Sequence changes in a minibinder against a Cellvibrio antirestriction protein

The target was an antirestriction protein from an unclassified Cellvibrio.

Target sequence: MSTEVASTSSIVATVVPGHLRAATLPKKFPGIFLVFESLVYRYLEVFTDDYKGGYWEFVDLSNGGFYMSLNSNARFYLSIASNGFEGEMTADAASLVVNMFAIGQLANEHKTDYLIELYHLLREFVGEHPEANRILCAID

Starting binder: MLKKVKKKNRKEYKELVKEFKEWIKEIENFDPDDLEQSAKKERQYIDIMTRLIPLLGEEAFDELISEEYYPRRYGKKQ

The two are predicted to dock like this:
């Protein structure tokens, strides 16, 4: 899809540049950034046999959201026992699924307005994603 | 990497890199359910980062993390 059609998307995703990466997670998840990072990796390892590691980009969303995105051209087959979801998606879509699970878990455990808002801001972005239907089914 | 560090700071740099590598080892057994440990390790990371970046620069520090931290966390294919 061309940049001309980008007018149908209101939320802009910007990759955090390398010189800002070291401080990004501590700033987004103060006190719990190691927990957040570990949950993202663990959910992906649990949901698929296709994850073999890789480089994760940090993505700022113009609405104030945030997520970690696995930089890969591979497609991932996810199997999620808790809701019965099975399906194939891009690495970015799979990343959004596991970030939603990780942030959702932290928001449920900590019940802070901030984490609850991060969850909703990321869900708004998911709703504009080309694979929105697949992602939304996976996180139900 | 050492060549990017001024000679007068190289001893401090080496000590900080050793401290960072020990921090990485300590989090290998990290329990993500232990929130007190998480907060303590986060403070240690920030302390190390704020002392290393002035000596090395932010981009070189990100390279150091990529070489020392990410391979252990991301699970290599083997």

Every structure and binding effect described here was predicted by computation, and none was measured.

1. The first design was Y45Q/S66G/R73K. Binder Y45 had rested against target A22, P26 and F33 and hydrogen-bonded to the A22 backbone, R73 had hydrogen-bonded to target S38, and S66 had no steady contact. With these replacements, the complex was predicted to form far less readily than with the starting binder. No reliable pose emerged. Losing an aromatic anchor or putting glycine in a helix could each have contributed.

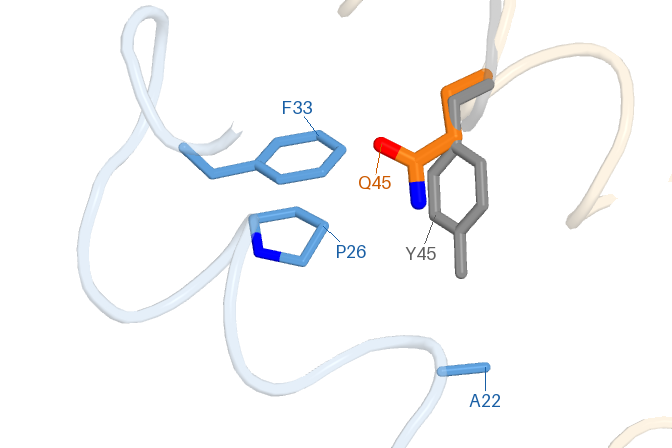
Y45Q laid onto the earlier pose near target A22, P26 and F33, with the old side chain gray, the new one orange and target residues blue. Each close-up shows one of several predicted models, with close polar atoms joined by dashes; a bond that most other predictions lack is treated as absent in the text.

2. In L35M/Y74R, binder L35 had touched target H110, and Y74 had lain against target Y41 and W56. Applied to the starting binder, the pair was predicted to benefit binding, and it became the current lead. M35 reached target V35 as well as H110. R74 kept the aromatic neighbors, added G54 and Y55, and hydrogen-bonded to Y51 and G54, although it sat near the like-charged target R21. Either longer reach might have helped.

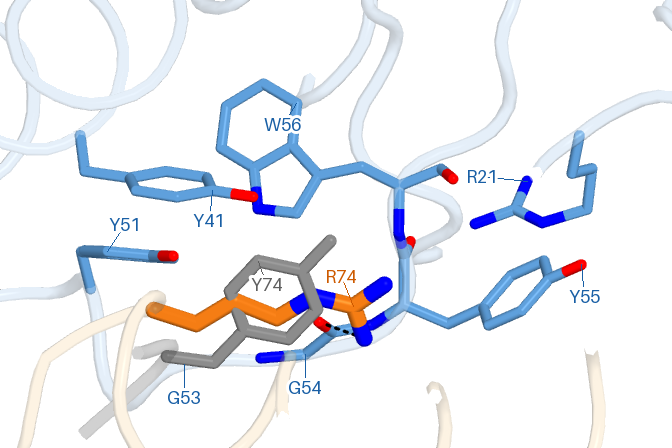
Y74R with target R21, Y41, Y51, G54, Y55 and W56.

3. Next came F30Y/E59D. Binder F30 had covered target L34 and V35, while E59 had touched target H19. Following these replacements, modelled binding was weaker than the current lead's. Y30 kept only L34, D59 hardly reached H19, and binder S38 lost its hydrogen bond to the target G31 backbone. A hydroxyl may have suited the hydrophobic patch poorly, though the shorter acid could also have mattered.

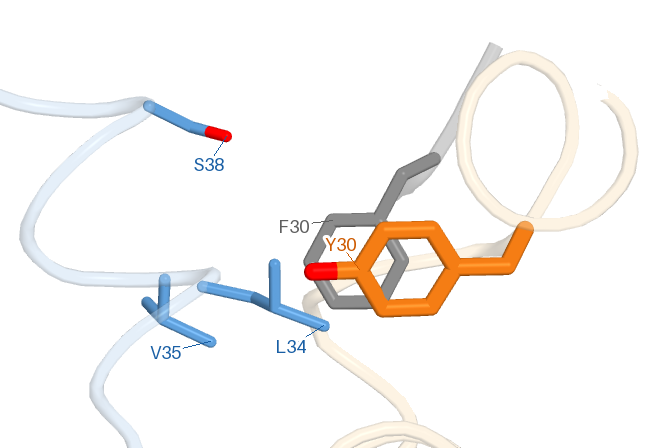
F30Y beside target L34, V35 and S38.

4. M35L/R73I changed binder M35, which touched target V35 and H110, and R73, which made a salt bridge with target E37 and hydrogen bonds to S38 and the L34 backbone. The predicted change in binding was a decrease. L35 retained only H110, and I73 traded the polar network for contact with target Y41. Isoleucine cannot replace arginine's charge or hydrogen bonds, a likely cost, but it was not tested alone.

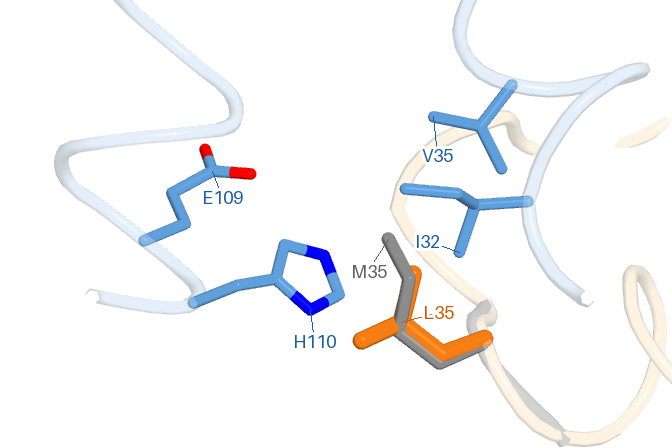
M35L among target I32, V35, E109 and H110.

5. In E42D/K77R, binder E42 had nestled against target P30, G31 and F33, hydrogen-bonding to the backbone of G31, I32 and F33. K77 had touched target E45. Upon these replacements, the complex was predicted to form about as readily, and the current lead stayed. D42 still touched G31 and F33 but bonded only to G31, and R77 had no steady partner. Keeping the negative charge may have made the shorter side chain tolerable.

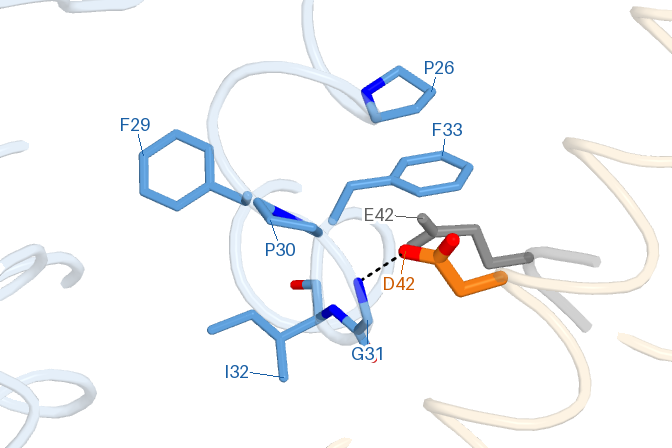
E42D at target P26 and F29 through F33.

6. M35I/D62M/R73K altered binder M35 at target V35 and H110, D62, which touched target G18 and formed a salt bridge with R21, and R73 at target L34, E37 and S38. The combination was predicted to be highly detrimental to binding. I35 kept only H110, M62 merely grazed H19, and K73 held no steady contact despite its charge. Losing the salt bridges was a plausible cause, though the individual effects could not be separated.

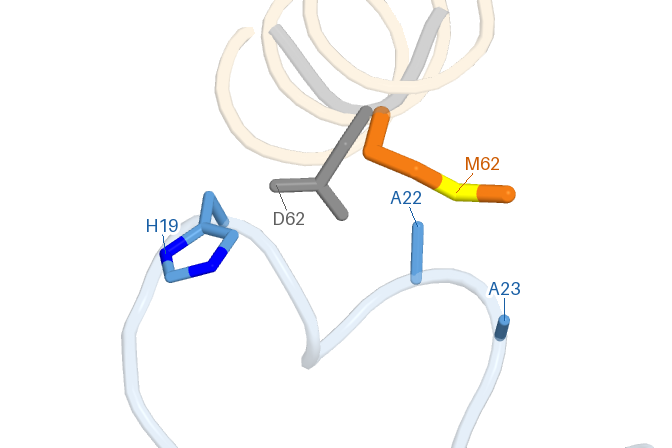
D62M near target H19, A22 and A23, with the old binder laid onto the new pose.

7. In E58A/Y69R/K77R, binder E58 had touched target H19, Y69 had lain against and hydrogen-bonded to target E37, and K77 had touched target E45. Afterward, the binder was expected to bind more weakly. A58 lost its contact, while R69 and R77 formed salt bridges with E37 and E45. Those charge pairs apparently did not offset the losses, which included the tyrosine's packing and binder S38's bond to target G31.

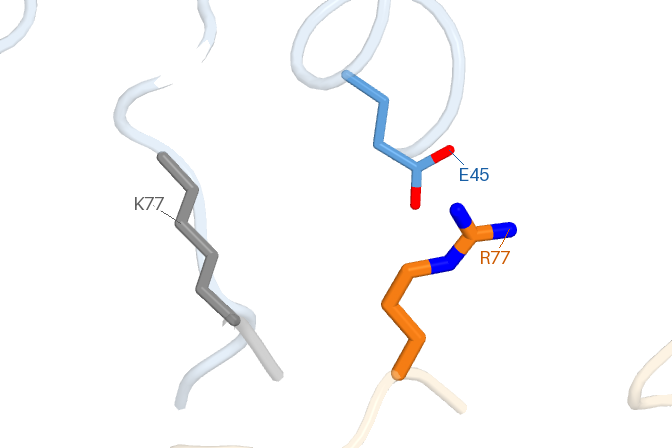
K77R beside target E45, with the old binder laid onto the new pose.

8. E42A changed only the binder glutamate that bonded to the backbone of target G31, I32 and F33. The computed effect on binding was a decrease. A42 still touched G31 and F33 but made none of those hydrogen bonds. This stretch leads into a target helix, where exposed backbone NH groups would suit a carboxylate, and a methyl group probably left them unsatisfied.

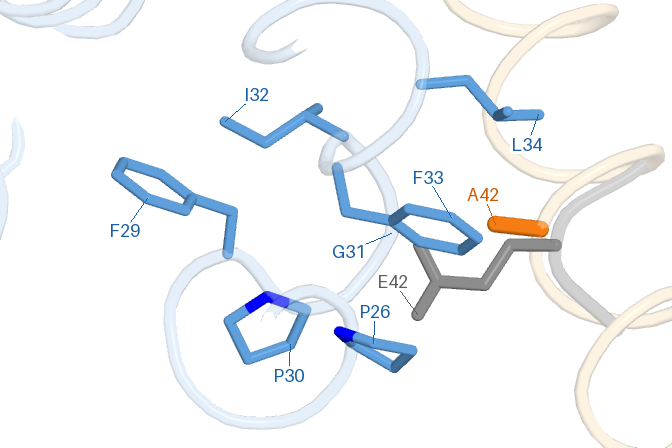
E42A with target P26 and F29 through L34.

9. D33N replaced a binder loop aspartate lying near the like-charged target E109. The complex was predicted to form about as readily as before, so the replacement was not kept. N33 had no steady contact, and binder M35 picked up target I32. Any repulsion there was presumably too mild to matter.

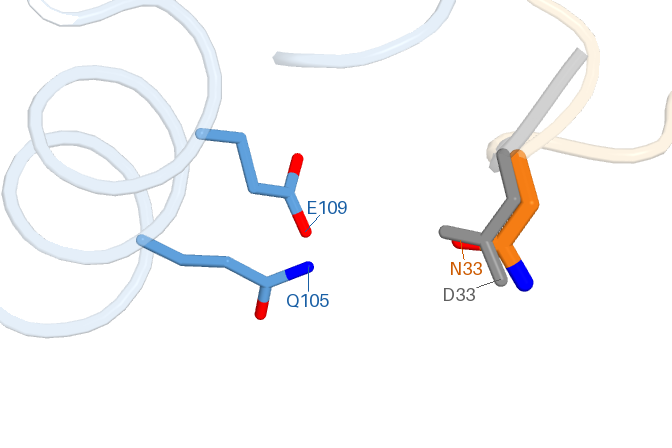
D33N near target Q105 and E109.

10. E42Q swapped the binder's carboxylate at the target G31 to F33 backbone for an amide. It was predicted to be detrimental to binding. Q42 actually bonded along G31 through L34, but binder S38 and R73 lost their bonds to the target backbone, and M35 left target V35. The charge, or the arrangement it supported, seemed to matter more than the extra contact.

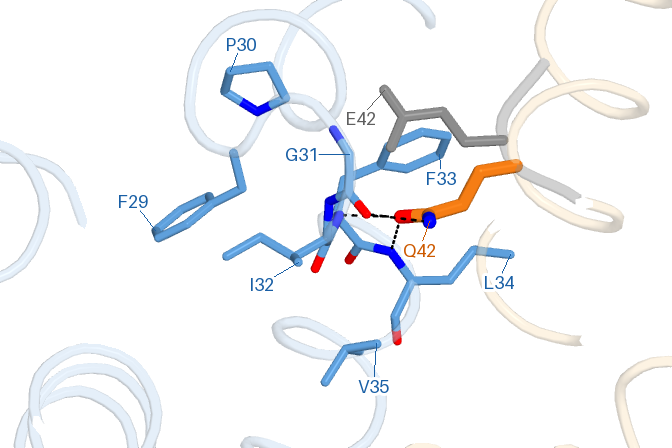
E42Q along target F29 through V35.

11. In S38V/R74A/K77R, binder S38 had bonded to target G31, R74 had spanned target Y41, Y51 and G54 through W56, and K77 had touched target E45. Following these replacements, predicted binding was about as strong, and the current lead remained. V38 met target V35, R77 had no steady contact, and A74 kept Y41 and a main-chain bond to Y51. A large side chain at 74 thus looked dispensable, unless the other replacements compensated.

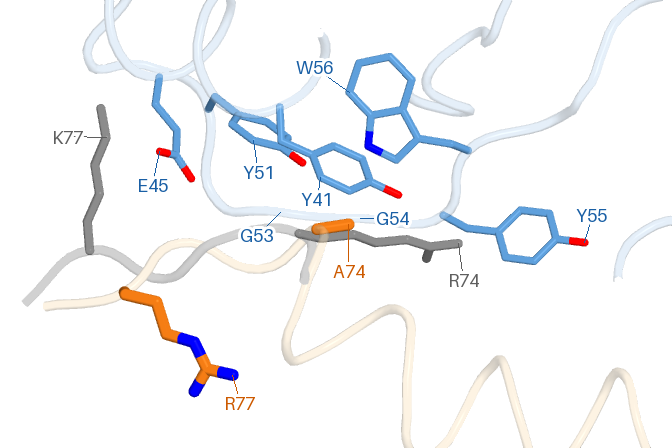
R74A and K77R with target Y41, E45, Y51, G54 and W56.

12. N9Y/R74Y changed binder N9, which had no steady target contact, and R74, which lay against target Y41 and G54 through W56. The predicted change in binding was a large decrease. No dependable pose was found, so contacts could not explain it. Tyrosine at 74 had been accommodated in the starting binder, which cast some suspicion on N9Y or the combination.

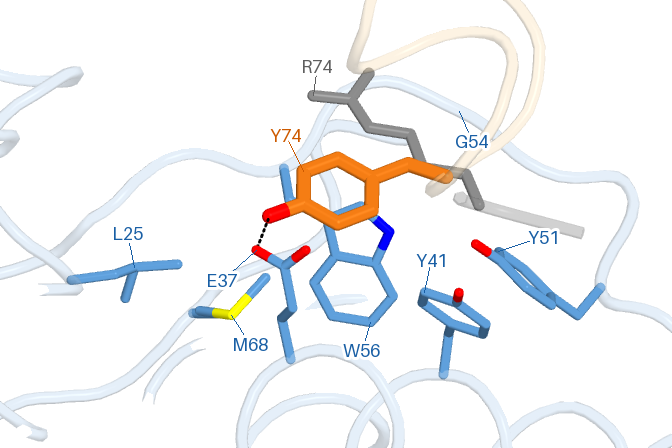
R74Y with target E37, Y41, Y51, G54 and W56.

13. R74N alone replaced that same binder arginine, which bonded to target Y51 and G54 but sat near target R21. The complex was predicted to form more readily, and this became the current lead. N74 gave up Y55 and W56 yet kept Y41 and both bonds. It probably relieved charge repulsion while preserving the G54 bond, which alanine had lacked.

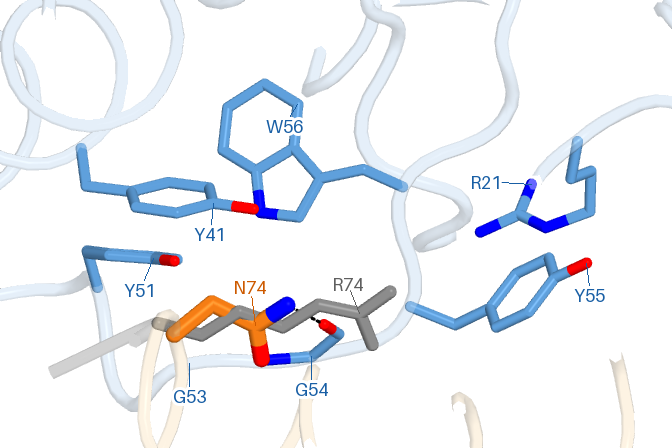
R74N with target R21, Y41, Y51, G54 and W56.

14. In E42Q/M49Y, binder E42 had touched target P26, P30, G31 and F33 and bonded to the G31 and I32 backbone, while M49 had covered target A22 and A23. Applied to the current lead, the pair was predicted to harm binding. Y49 touched the same alanines. Q42 again bonded along G31 through L34 as binder S38 lost G31, so the glutamine could have accounted for the decline.

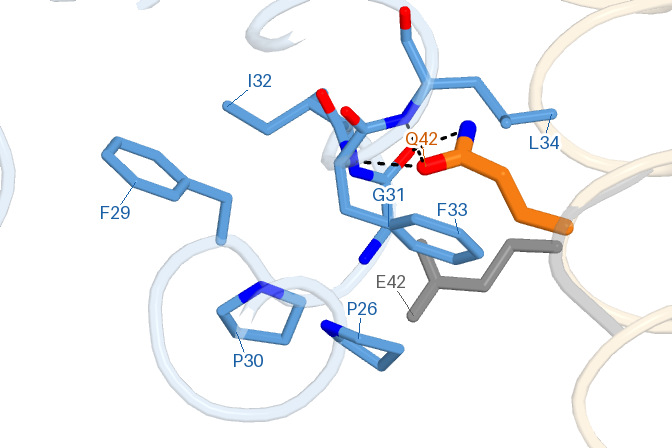
E42Q with target P26 and F29 through L34.

15. E42M/D62E changed binder E42 at the target's G31 loop and D62, the salt-bridge partner of target R21. Following these replacements, modelled binding was much weaker. M42 preserved the packing but made no hydrogen bonds. E62 still touched G18 and R21 and bonded to the A22 backbone, but the salt bridge was gone. Both polar losses may have contributed.

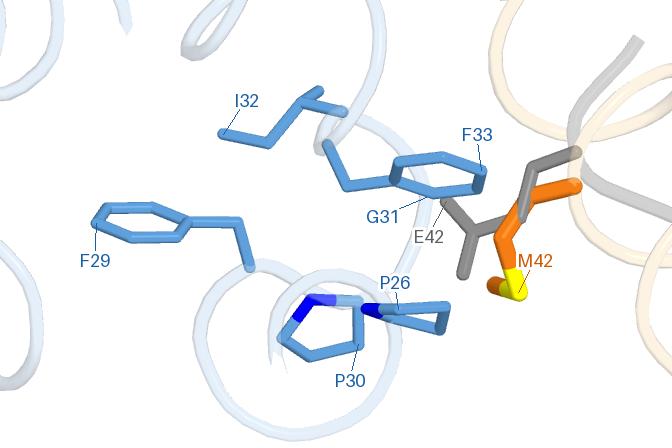
E42M against target P26 and F29 through F33.

16. In P32V/I46L/K77R, binder P32 had touched target S38, I46 had only grazed target P26, and K77 had touched target E45 and bonded to the Y51 backbone. The computed change in binding was an increase, and this became the current lead. V32 met target V35, L46 settled against P26, and R77 had no steady contact. Better hydrophobic fit was the likeliest explanation, although no replacement was isolated.

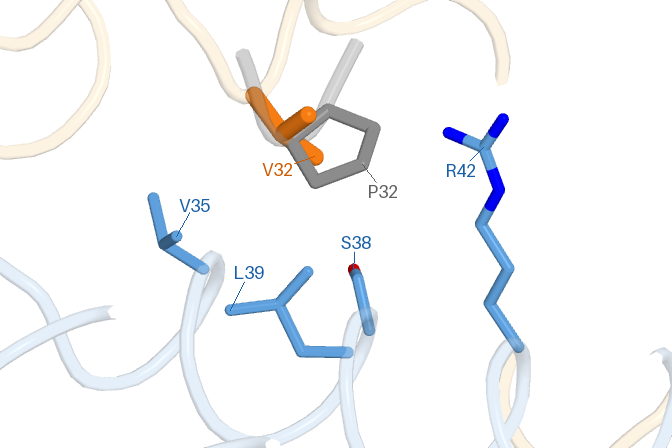
P32V near target V35, S38, L39 and R42.

17. E42Q was then applied to this lead, where binder E42 bonded to the backbone of target G31, I32 and F33. The complex was predicted to form far less readily. Q42 extended to L34 but left P26 and P30, and binder S38 and A39 both lost their bonds to target G31. This strengthened the inference that the acid helped seat the whole helix against the loop.

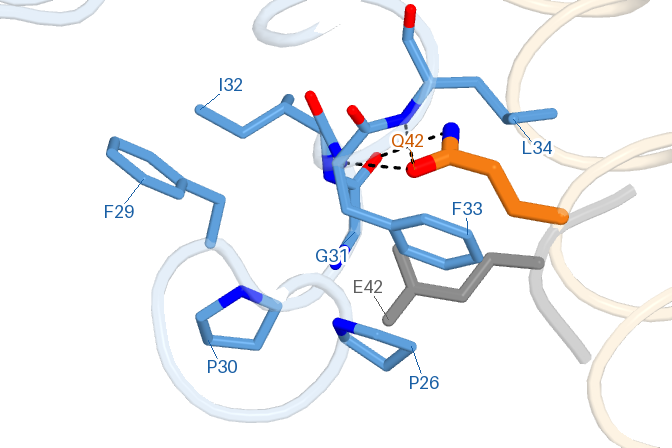
E42Q beside target P26 and F29 through L34.

18. In K41L/M49Y, binder K41 had barely reached target L34, and M49 had covered target A22 and A23. The pair was predicted to be detrimental to binding. Neither new side chain gained a partner, while binder S38 and A39 lost target G31 and E42 lost P26. A bulky ring over the small alanines may have shifted the helix, though K41L could have shared the blame.

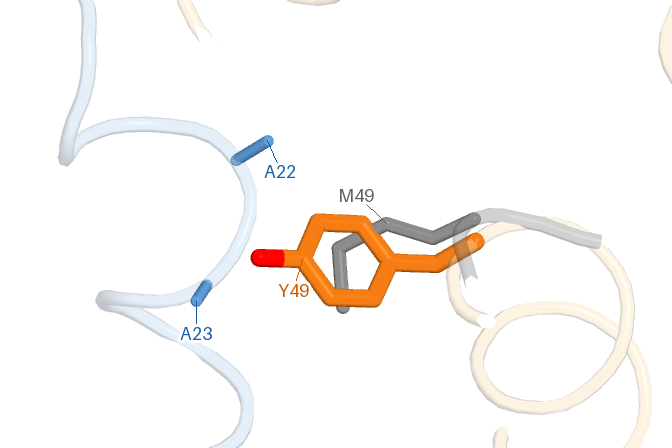
M49Y over target A22 and A23.

19. E42Q/R73V/N74A changed binder E42 at the target's G31 loop, R73 at target L34, E37 and S38, and N74 at target Y41, Y51 and G54. Following these replacements, the binder was expected to bind much more weakly. V73 touched only Y41, A74 lost the G54 bond, and Q42 again came with the loss of binder S38's and A39's bonds to G31. Glutamine had been unfavorable alone, so the other replacements' share was uncertain.

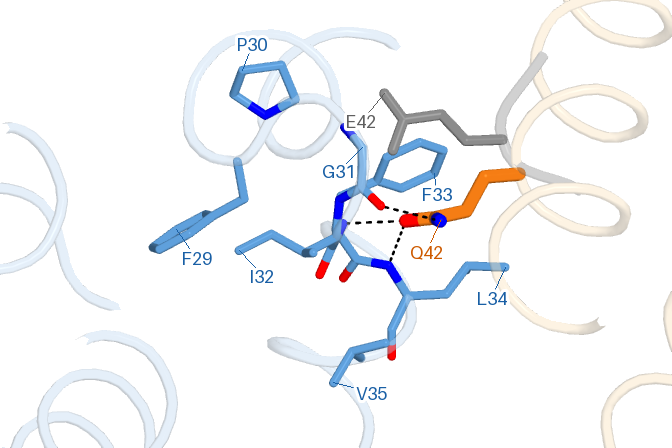
E42Q with target F29 through V35.

The best overall was design 16, which carried P32V/L35M/I46L/Y74N/K77R relative to the start. It had a confidently modelled interface and was predicted to bind far better than the starting binder.

Final binder: MLKKVKKKNRKEYKELVKEFKEWIKEIENFDVDDMEQSAKKERQYLDIMTRLIPLLGEEAFDELISEEYYPRRNGKRQ

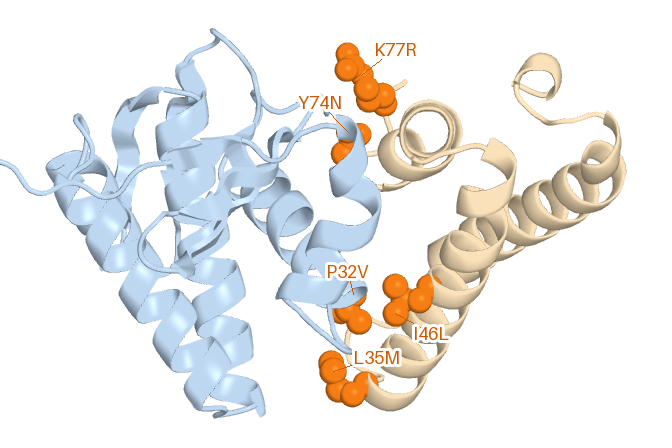
The whole final complex, with the target pale blue, the binder pale orange and side chains that differ from the start as orange spheres.

The predictions favored an acid at binder position 42, facing the target G31 to F33 backbone and flanked by binder S38 and A39. Glutamate was retained and aspartate appeared tolerable, whereas alanine and glutamine each weakened predicted binding alone. At binder 74, the small, neutral, hydrogen-bonding asparagine was preferred to arginine near target Y41, G54 and R21.

Around these, the favored binder offered hydrophobic side chains: W23, I27, F30, V32 and M35 over target L34 and V35, and Y45, L46, M49 and F61 across target A22, A23, P26 and F33. It also kept R73 and Y69 at target E37, and D62 near target G18 and R21, although the evidence for these came from combined replacements.

The predictions argued most clearly against removing the charge at 42, and more tentatively against replacing R73 or putting tyrosine at 30 or 49. Extra hydrogen bonds or salt bridges were not enough when the existing contacts around target G31 slipped.